Substitutions in a minibinder against a Planctomycetaceae protein

The target was a carboxypeptidase regulatory-like domain-containing protein from Planctomycetaceae.

Target sequence: MVNRVSMFLAPLALIACGCSRSDLPELGEVSGHVTLDGEPLSNAIVNFTPVGEGRPSTAQTDADGYYSLQYLAGVNGALIGEHVVTVEPVMTEEMDNYDEENPQAGGEPPPQLPDAAWDGSIKKEVTAEGSTIDIELANGG

Starting binder: SDEDLEKLALPIARNDLRRARRDFRRFRRRRGGGGDDDDEDIEYIAKLFKKLAKKYGYLDEELELMVKYFLKKNNLPESFADKILKKVKQ

Folding the sequences together gives this model.
Amino acid sequence: MVNRVSMFLAPLALIACGCSRSDLPELGEVSGHVTLDGEPLSNAIVNFTPVGEGRPSTAQTDADGYYSLQYLAGVNGALIGEHVVTVEPVMTEEMDNYDEENPQAGGEPPPQLPDAAWDGSIKKEVTAEGSTIDIELANGG
Amino acid sequence: SDEDLEKLALPIARNDLRRARRDFRRFRRRRGGGGDDDDEDIEYIAKLFKKLAKKYGYLDEELELMVKYFLKKNNLPESFADKILKKVKQ
């Protein structure tokens, strides 16, 4: 008698359904606005990098300078704890072609943001309750 | 904009991927042409993506998408992807 058709419990082809998301770390939702000299900074990339180890979370600002961090595709938020925050413009093909070692080769230099946007001076805390975190950049000039 | 890039979860990775393309173009230009350069290209690309993978903790599926996109944009055979990905994970 080889009627062990009930052994098809082993071909639970839905095993993948039991594995997803169960390994996610604790995340806090983060959103806010980025401004430069008081004006919305659109088309910029916000990056939250954990102090220490861990995957960063990022977002792109919209026309109003609004961002909402993603940890993974379809997974909002960032790791709990302190992060270094950076902001950079979305790069274009012309900016990718720019060679700072050979400016004569063509291309377009990327827009210049204040040093605080990239120098690691902006630190923010992510909490489990979620946070509205605005990033206010100013040209010191 | 490029639809393949919009599949990436991390917008910062799009910028870094574009910079990696620029660095690779410069690498090939400095080396010149001719000869059998495939192994050198594969090694250099694997080095670039090993840095990105370490920096961002990408999933295997994300890395595969990024590598295949990179090869396509540089007119390199998709068949290089398996060799590159194996070296990235070493």
């Amino acid at each position: 008698m080889v009627n062990r058709v009930s052994m098809f419990l082993a071909p639970l082809a839905l095993i993948a359904c039991g594995c997803s998301r169960s390994d996610l770390p604790e995340l806090g939702e983060v959103s806010g606005h980025v401004t430069l000299d008081g004006e919305p900074l659109s088309n910029a990339i916000v990056n939250f990098t954990p102090v220490g180890e861990g995957r960063p979370s990022t977002a792109q600002t919209d026309a109003d300078g609004y961002y909402s961090l993603q940890y993974l595709a379809g997974v909002n938020g960032a790791l709990i704890g302190e992060h270094v925050v950076t902001v950079e413009p979305v790069m274009t093909e012309e900016m990718d072609n720019y060679d700072e070692e050979n400016p004569q080769a063509g291309g377009e230099p990327p827009p210049q943001l204040p040093d605080a946007a990239w120098d690691g001076s902006i630190k923010k805390e992510v909490t489990a309750e979620g946070s509205t975190i605005d990033i206010e950049l100013a040209n010191g000039g | 904009s490029d639809e393949d890039l919009e599949k990436l979860a991390l917008p910062i990775a799009r910028n870094d991927l574009r910079r990696a393309r620029r660095d690779f173009r410069r690498f090939r230009r400095r080396r010149g042409g001719g000869g059998d350069d495939d192994d050198e290209d594969i090694e250099y690309i694997a080095k670039l993506f090993k840095k990105l993978a370490k920096k961002y903790g990408y999933l295997d599926e994300e890395l595969e998408l990024m590598v295949k996109y990179f090869l396509k944009k540089n007119n390199l055979p998709e068949s290089f992807a398996d060799k590159i990905l194996k070296k990235v994970k070493q």

All structures and outcomes here came from computer predictions, not from measurements.

1. I12P+N15Y scored below the starting design, and the model could not place the variant reliably. Both sites lay in the binder's second helix. Ile12 had packed against target Ile45, Asn47, Thr58 and Glu88, while Asn15 had hydrogen bonded to target Glu88 and the backbone of Pro89 and Met91. Proline may have distorted the helix, or tyrosine may have been too large for asparagine's site.

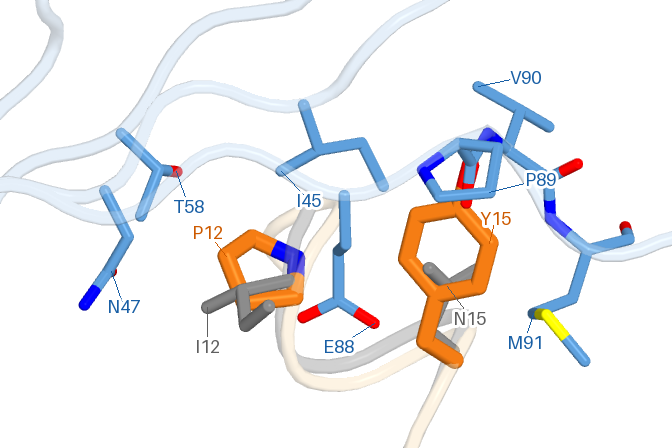
I12P+N15Y is overlaid on the earlier pose near target Ile45, Thr58 and Glu88, with old side chains gray, new ones orange and target residues blue. The close-ups each come from a single predicted structure, whose polar contacts are dashed; the text follows the consensus of the predictions, so the two can differ.

2. R14K+N15L was predicted to weaken binding and gave no dependable pose. Binder Arg14 had only grazed target Gln60, and lysine kept its charge. The likelier cause was Leu15, close to asparagine in size but unable to form side-chain hydrogen bonds.

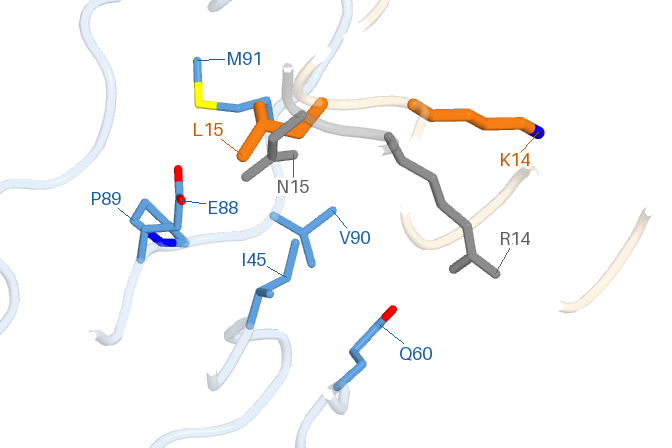
R14K+N15L is overlaid on the earlier pose beside target Gln60, Glu88 and Met91.

3. K7E+G57M scored above the start and became the best design so far. Binder position 7, in the first helix, had no lasting target contact as either residue. In a binder loop, Met57 kept glycine's backbone hydrogen bond to target Arg55 and added packing on Gly54, a plausible source of the gain. Binder Asn15 also picked up target Val90, while binder Tyr56 lost its packing on Pro56.

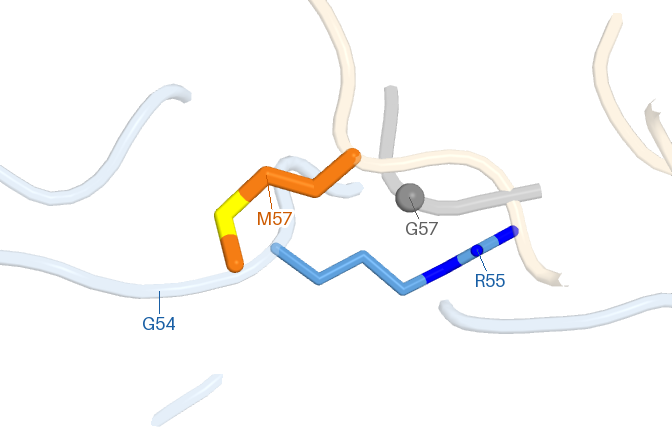
G57M is shown with target Gly54 and Arg55.

4. L10P+I12N was far more likely to bind, by the model, and was carried forward. Binder Leu10 had by now only brushed the target, and Pro10 made no stable contact. Asn12 gave up isoleucine's packing on target Ile45 and Glu88, but hydrogen bonded to Asn47, stayed against Thr58 and bonded to it through the backbone. A small polar residue seemed to suit these polar strand residues, though proline may also have helped by stiffening the preceding loop. The pose shifted: binder Met57 gained packing on target Arg55, binder Asn15 left Ile45 and Val90, and binder Arg21 lost a salt bridge to Glu93.

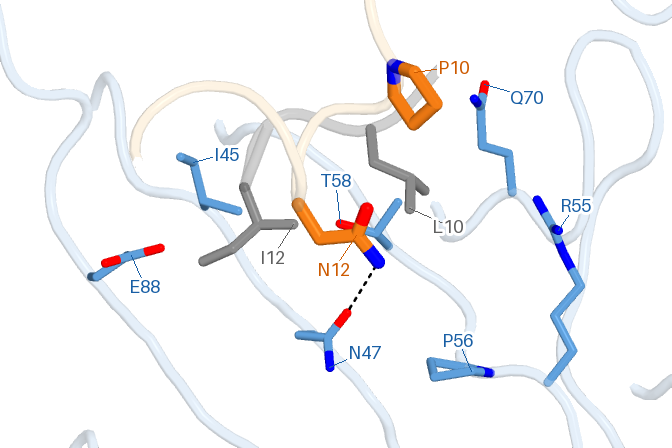
L10P+I12N is shown with target Ile45, Asn47, Thr58 and Glu88.

5. P11L+M57W scored far below the best design so far. Binder Pro11 had rested on target Thr58 and Ala59, whereas leucine reached Ile45, Ala59 and Gln60. Trp57 touched Gly54 but lost methionine's contacts with Arg55. The binder moved, breaking the backbone bond from its Asn12 to target Thr58 and the packing of its Leu59 on Leu72. New contacts with target Asp96 and Arg55 did not make up for the changes.

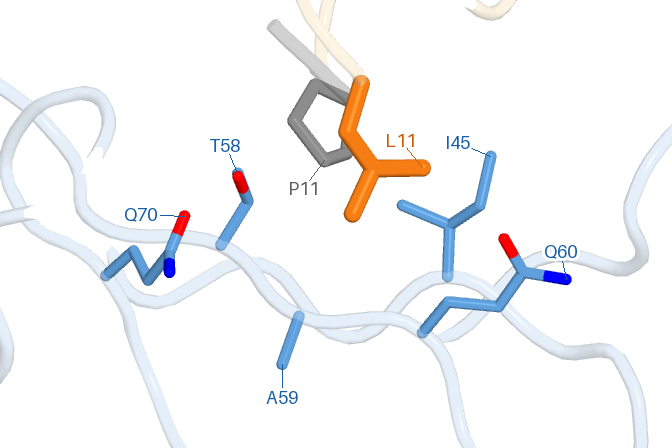
P11L is shown with target Ile45, Thr58, Ala59 and Gln60.

6. D4R+Y69F scored about level with the best design so far and was not kept. Neither site, in the binder's first and fourth helices, held a target contact before or after. A new hydrogen bond from binder Arg22 to the backbone of target Asp96 brought no clear benefit.

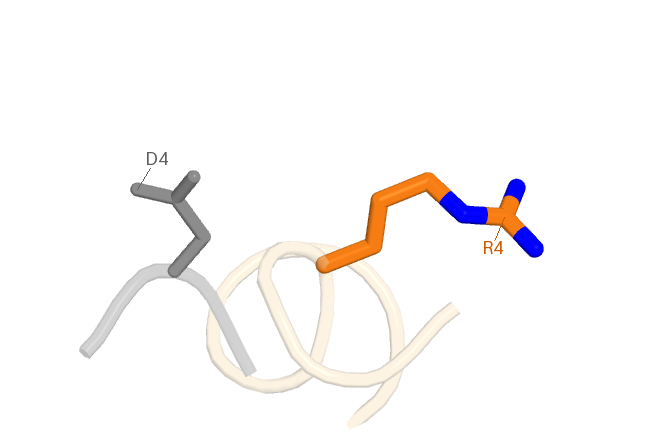
D4R is shown with the old binder overlaid on the new pose and no target residue near enough to draw.

7. Y56L+E61D was predicted to weaken binding greatly. Binder Tyr56, in the third helix, had lightly touched target Asn47, Arg55 and Pro56, and leucine grazed only Pro56. Binder Glu61 had packed on target Ile15, a contact the shorter aspartate lacked. The pose shifted and binder Asn15 lost its hydrogen bond to Glu88, so these peripheral residues may have helped to position the binder.

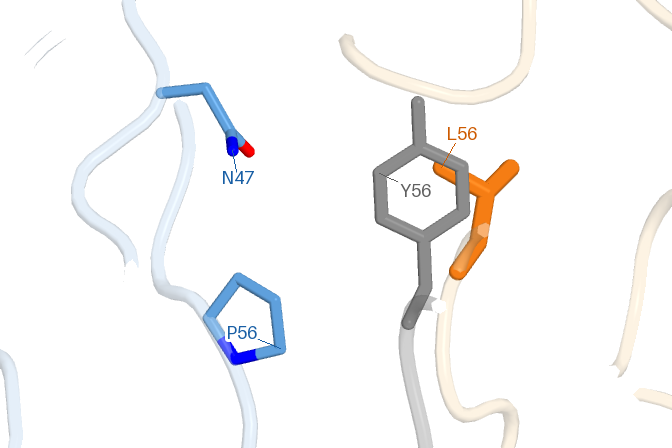
Y56L is shown with target Asn47 and Pro56.

8. S1W+N15I fell far below the best design so far, with no trustworthy pose. Ser1, at the binder's tip, had made no regular contact. That pointed to position 15, where a branched, nonpolar isoleucine could not reproduce asparagine's hydrogen bonds to target Glu88 and the nearby backbone.

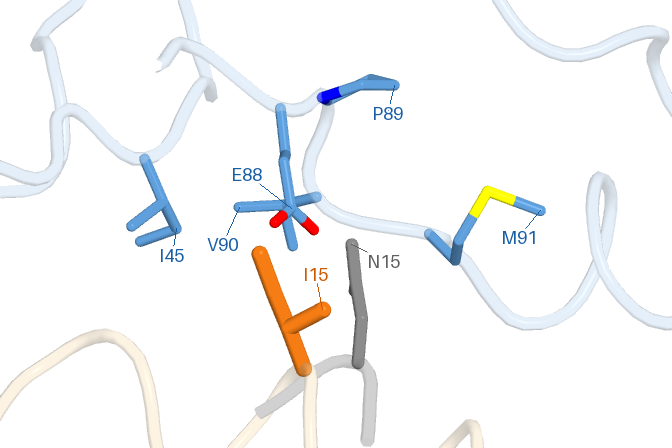
N15I is shown with target Glu88, Pro89, Val90 and Met91.

9. N15Y+Y58F was much less likely to bind, by the model, and its placement was uncertain. Binder Tyr58, a loop residue that only skimmed target Arg55, lost just a hydroxyl. Replacing the compact amide at position 15 with an aromatic ring was probably the greater disturbance.

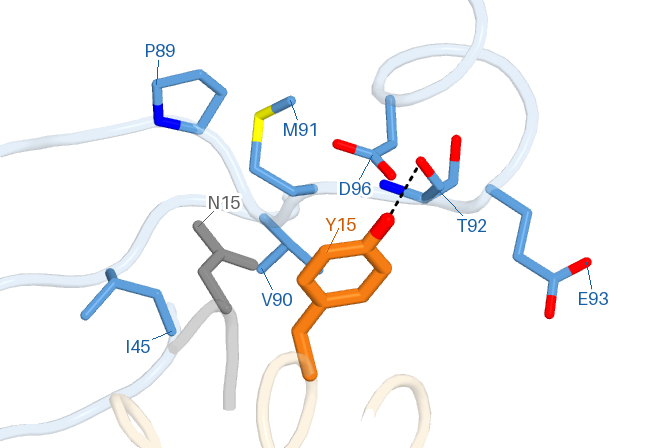
N15Y is shown with target Ile45, Pro89, Val90 and Met91.

10. S1R+E62K scored far below the best design so far and did not dock convincingly. Binder Glu62, in the fourth helix, had formed a salt bridge with target Arg55. Lysine would put like charges together there, a more obvious explanation than the change at the binder's tip.

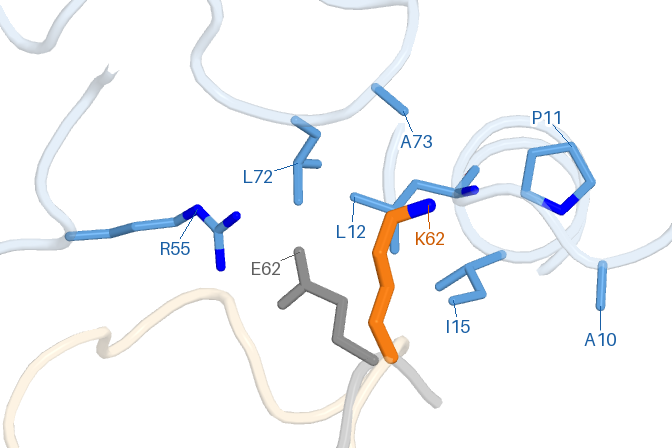
E62K is overlaid on the earlier pose near target Arg55, Leu72 and Ala73.

11. With N15W+E62F, predicted binding weakened sharply and no reliable pose emerged. Large aromatics replaced both the binder's hydrogen bonding asparagine and its acidic partner for target Arg55. Either loss could have been enough.

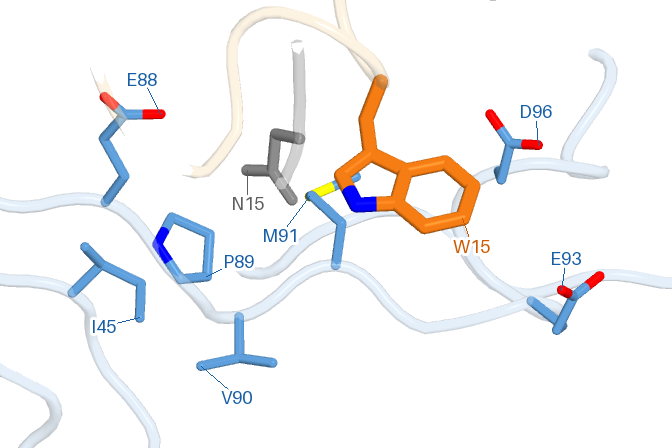
N15W is shown with target Ile45, Glu88, Pro89 and Met91.

12. N15R+R18Y also scored far below the best design so far, without a credible pose. Binder Arg18, a helical turn beyond Asn15, had hydrogen bonded to the backbone of target Met91, packed on Met91 and Thr92, and paired with Asp96. Tyrosine lacked the charge for that salt bridge, and arginine was probably too long to stand in for Asn15.

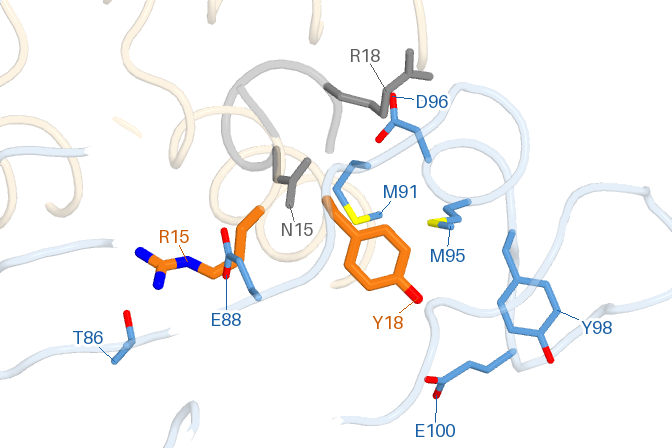
N15R+R18Y is shown with target Glu88, Met91, Asp96 and Tyr98.

13. Y58H+E62N was far less likely to bind, by the model, which found no settled placement. Both binder residues had met target Arg55, Tyr58 faintly and Glu62 through its salt bridge. Asparagine was neutral, suggesting that losing the attraction was costly even without repulsion, although His58 may have contributed.

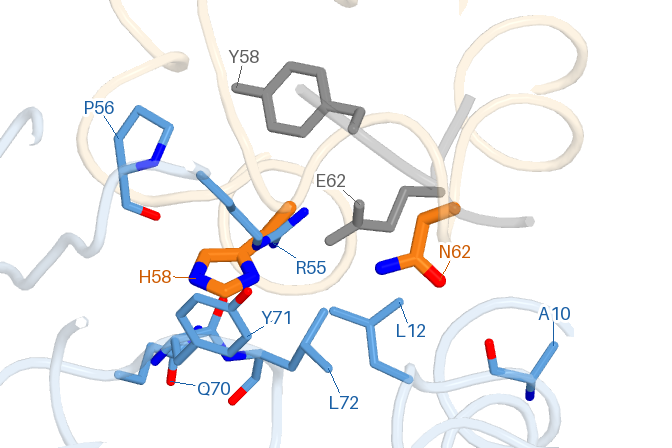
Y58H+E62N is overlaid on the earlier pose near target Arg55, Pro56 and Leu72.

14. S1Y+P11L scored far below the best design so far. Binder position 1 still had no stable contact. Leu11 kept proline's packing on target Thr58 and Ala59 and added Gln60, yet the pose moved and binder Asn12 lost its backbone bond to Thr58, as in variant 5. The larger side chain may have pushed the start of the helix out of position.

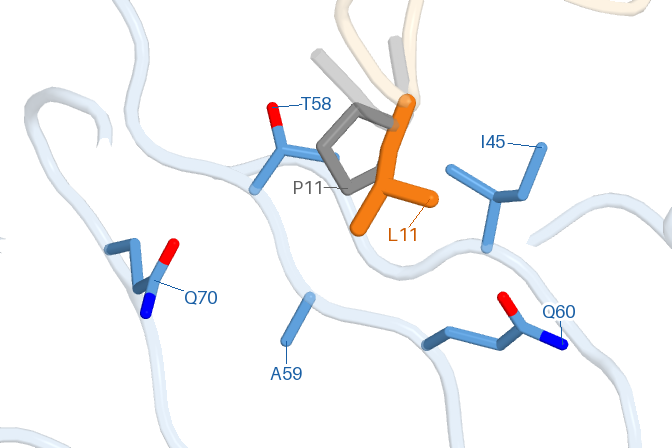
P11L is shown with target Thr58, Ala59 and Gln60.

15. N15R+K72Q was predicted to weaken binding substantially. Binder position 72, in the fourth helix, had no steady contact either way. Arg15 formed a salt bridge with target Glu88 but lacked asparagine's bonds to the Pro89 and Met91 backbone, and the shifted pose broke the backbone bond between binder Asn12 and target Thr58. Matching the charge was apparently a poor trade for asparagine's fit.

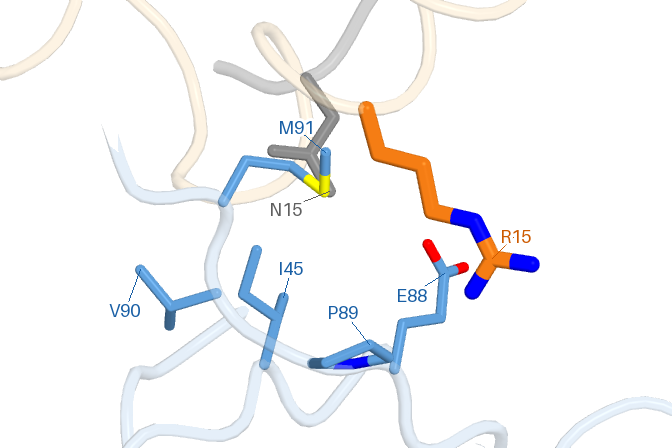
N15R is shown with target Glu88, Pro89 and Met91.

16. D16N+L59E was predicted to strengthen binding and became the best design so far. Binder position 16 held no target contact as either residue, and Glu59 packed on target Leu72 as leucine had. Elsewhere, binder Asn15 regained target Val90, and binder Arg21 regained its salt bridge to Glu93. The contacts at the substituted sites did not explain the improvement.

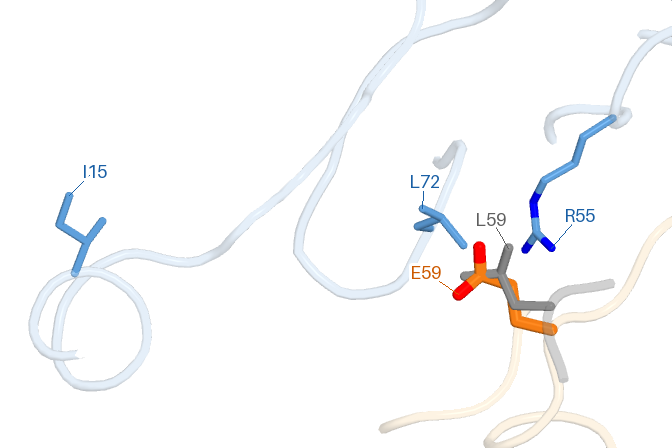
L59E is shown with target Ile15, Arg55 and Leu72.

17. N15Y+R18W scored far below this new best design and could not be placed with confidence. Binder Asn15 and Arg18 had together gripped the target from Glu88 to Asp96. The aromatic replacements were presumably unable to supply the same backbone hydrogen bonds or the charge pairing with Asp96.

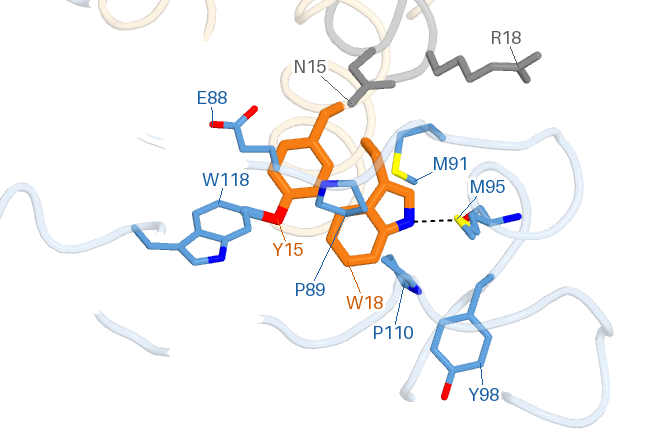
N15Y+R18W is shown with target Glu88, Pro89, Met91 and Tyr98.

18. R21E+E62K was much less likely to bind, by the model. Binder Glu21 lost arginine's salt bridge to target Glu93, and binder Lys62 lost glutamate's to Arg55, merely brushing Ala73. Each reversal turned an attractive pair into like charges, and their effects could not be separated.

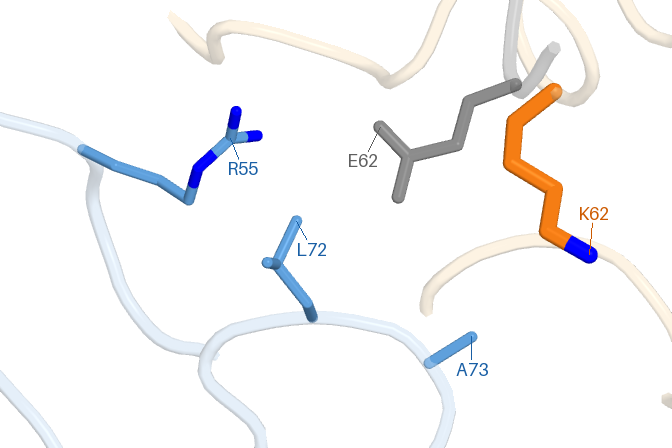
E62K is shown with target Arg55, Leu72 and Ala73.

The best design overall was variant 16, carrying K7E+L10P+I12N+D16N+G57M+L59E. It scored far above the start and had a confidently predicted interface.

Final binder: SDEDLEELAPPNARNNLRRARRDFRRFRRRRGGGGDDDDEDIEYIAKLFKKLAKKYMYEDEELELMVKYFLKKNNLPESFADKILKKVKQ

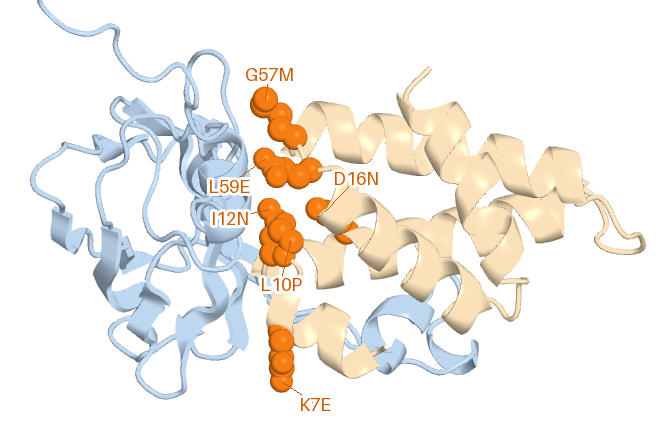
The final complex is shown with the target pale blue, the binder pale orange and the side chains that differ from the start as orange spheres.

Substitutions always came in pairs, so preferences at single positions remained inferences. The predictions favored compact residues at the start of the binder's second helix: Pro11 on target Thr58 and Ala59, Asn12 (following Pro10) bonded to Asn47 and Thr58, and Asn15 bonded to Glu88 and the backbone of Pro89 and Met91. Further along, the final design matched acidic target residues with binder arginines, pairing Arg18 with Asp96, Arg19 with Glu88 and Arg21 with Glu93. Around target Arg55, the predictions favored a flexible Met57 and an acidic Glu62, with binder Glu59 resting on target Leu72.

The changes to avoid, by the model, were hydrophobic, aromatic or long side chains at binder position 15, leucine at 11, aromatics at 18, and loss of the negative charge at 62. Reversing the charge at 21, enlarging Met57 to tryptophan and shortening Tyr56 and Glu61 together also appeared in variants that scored far lower.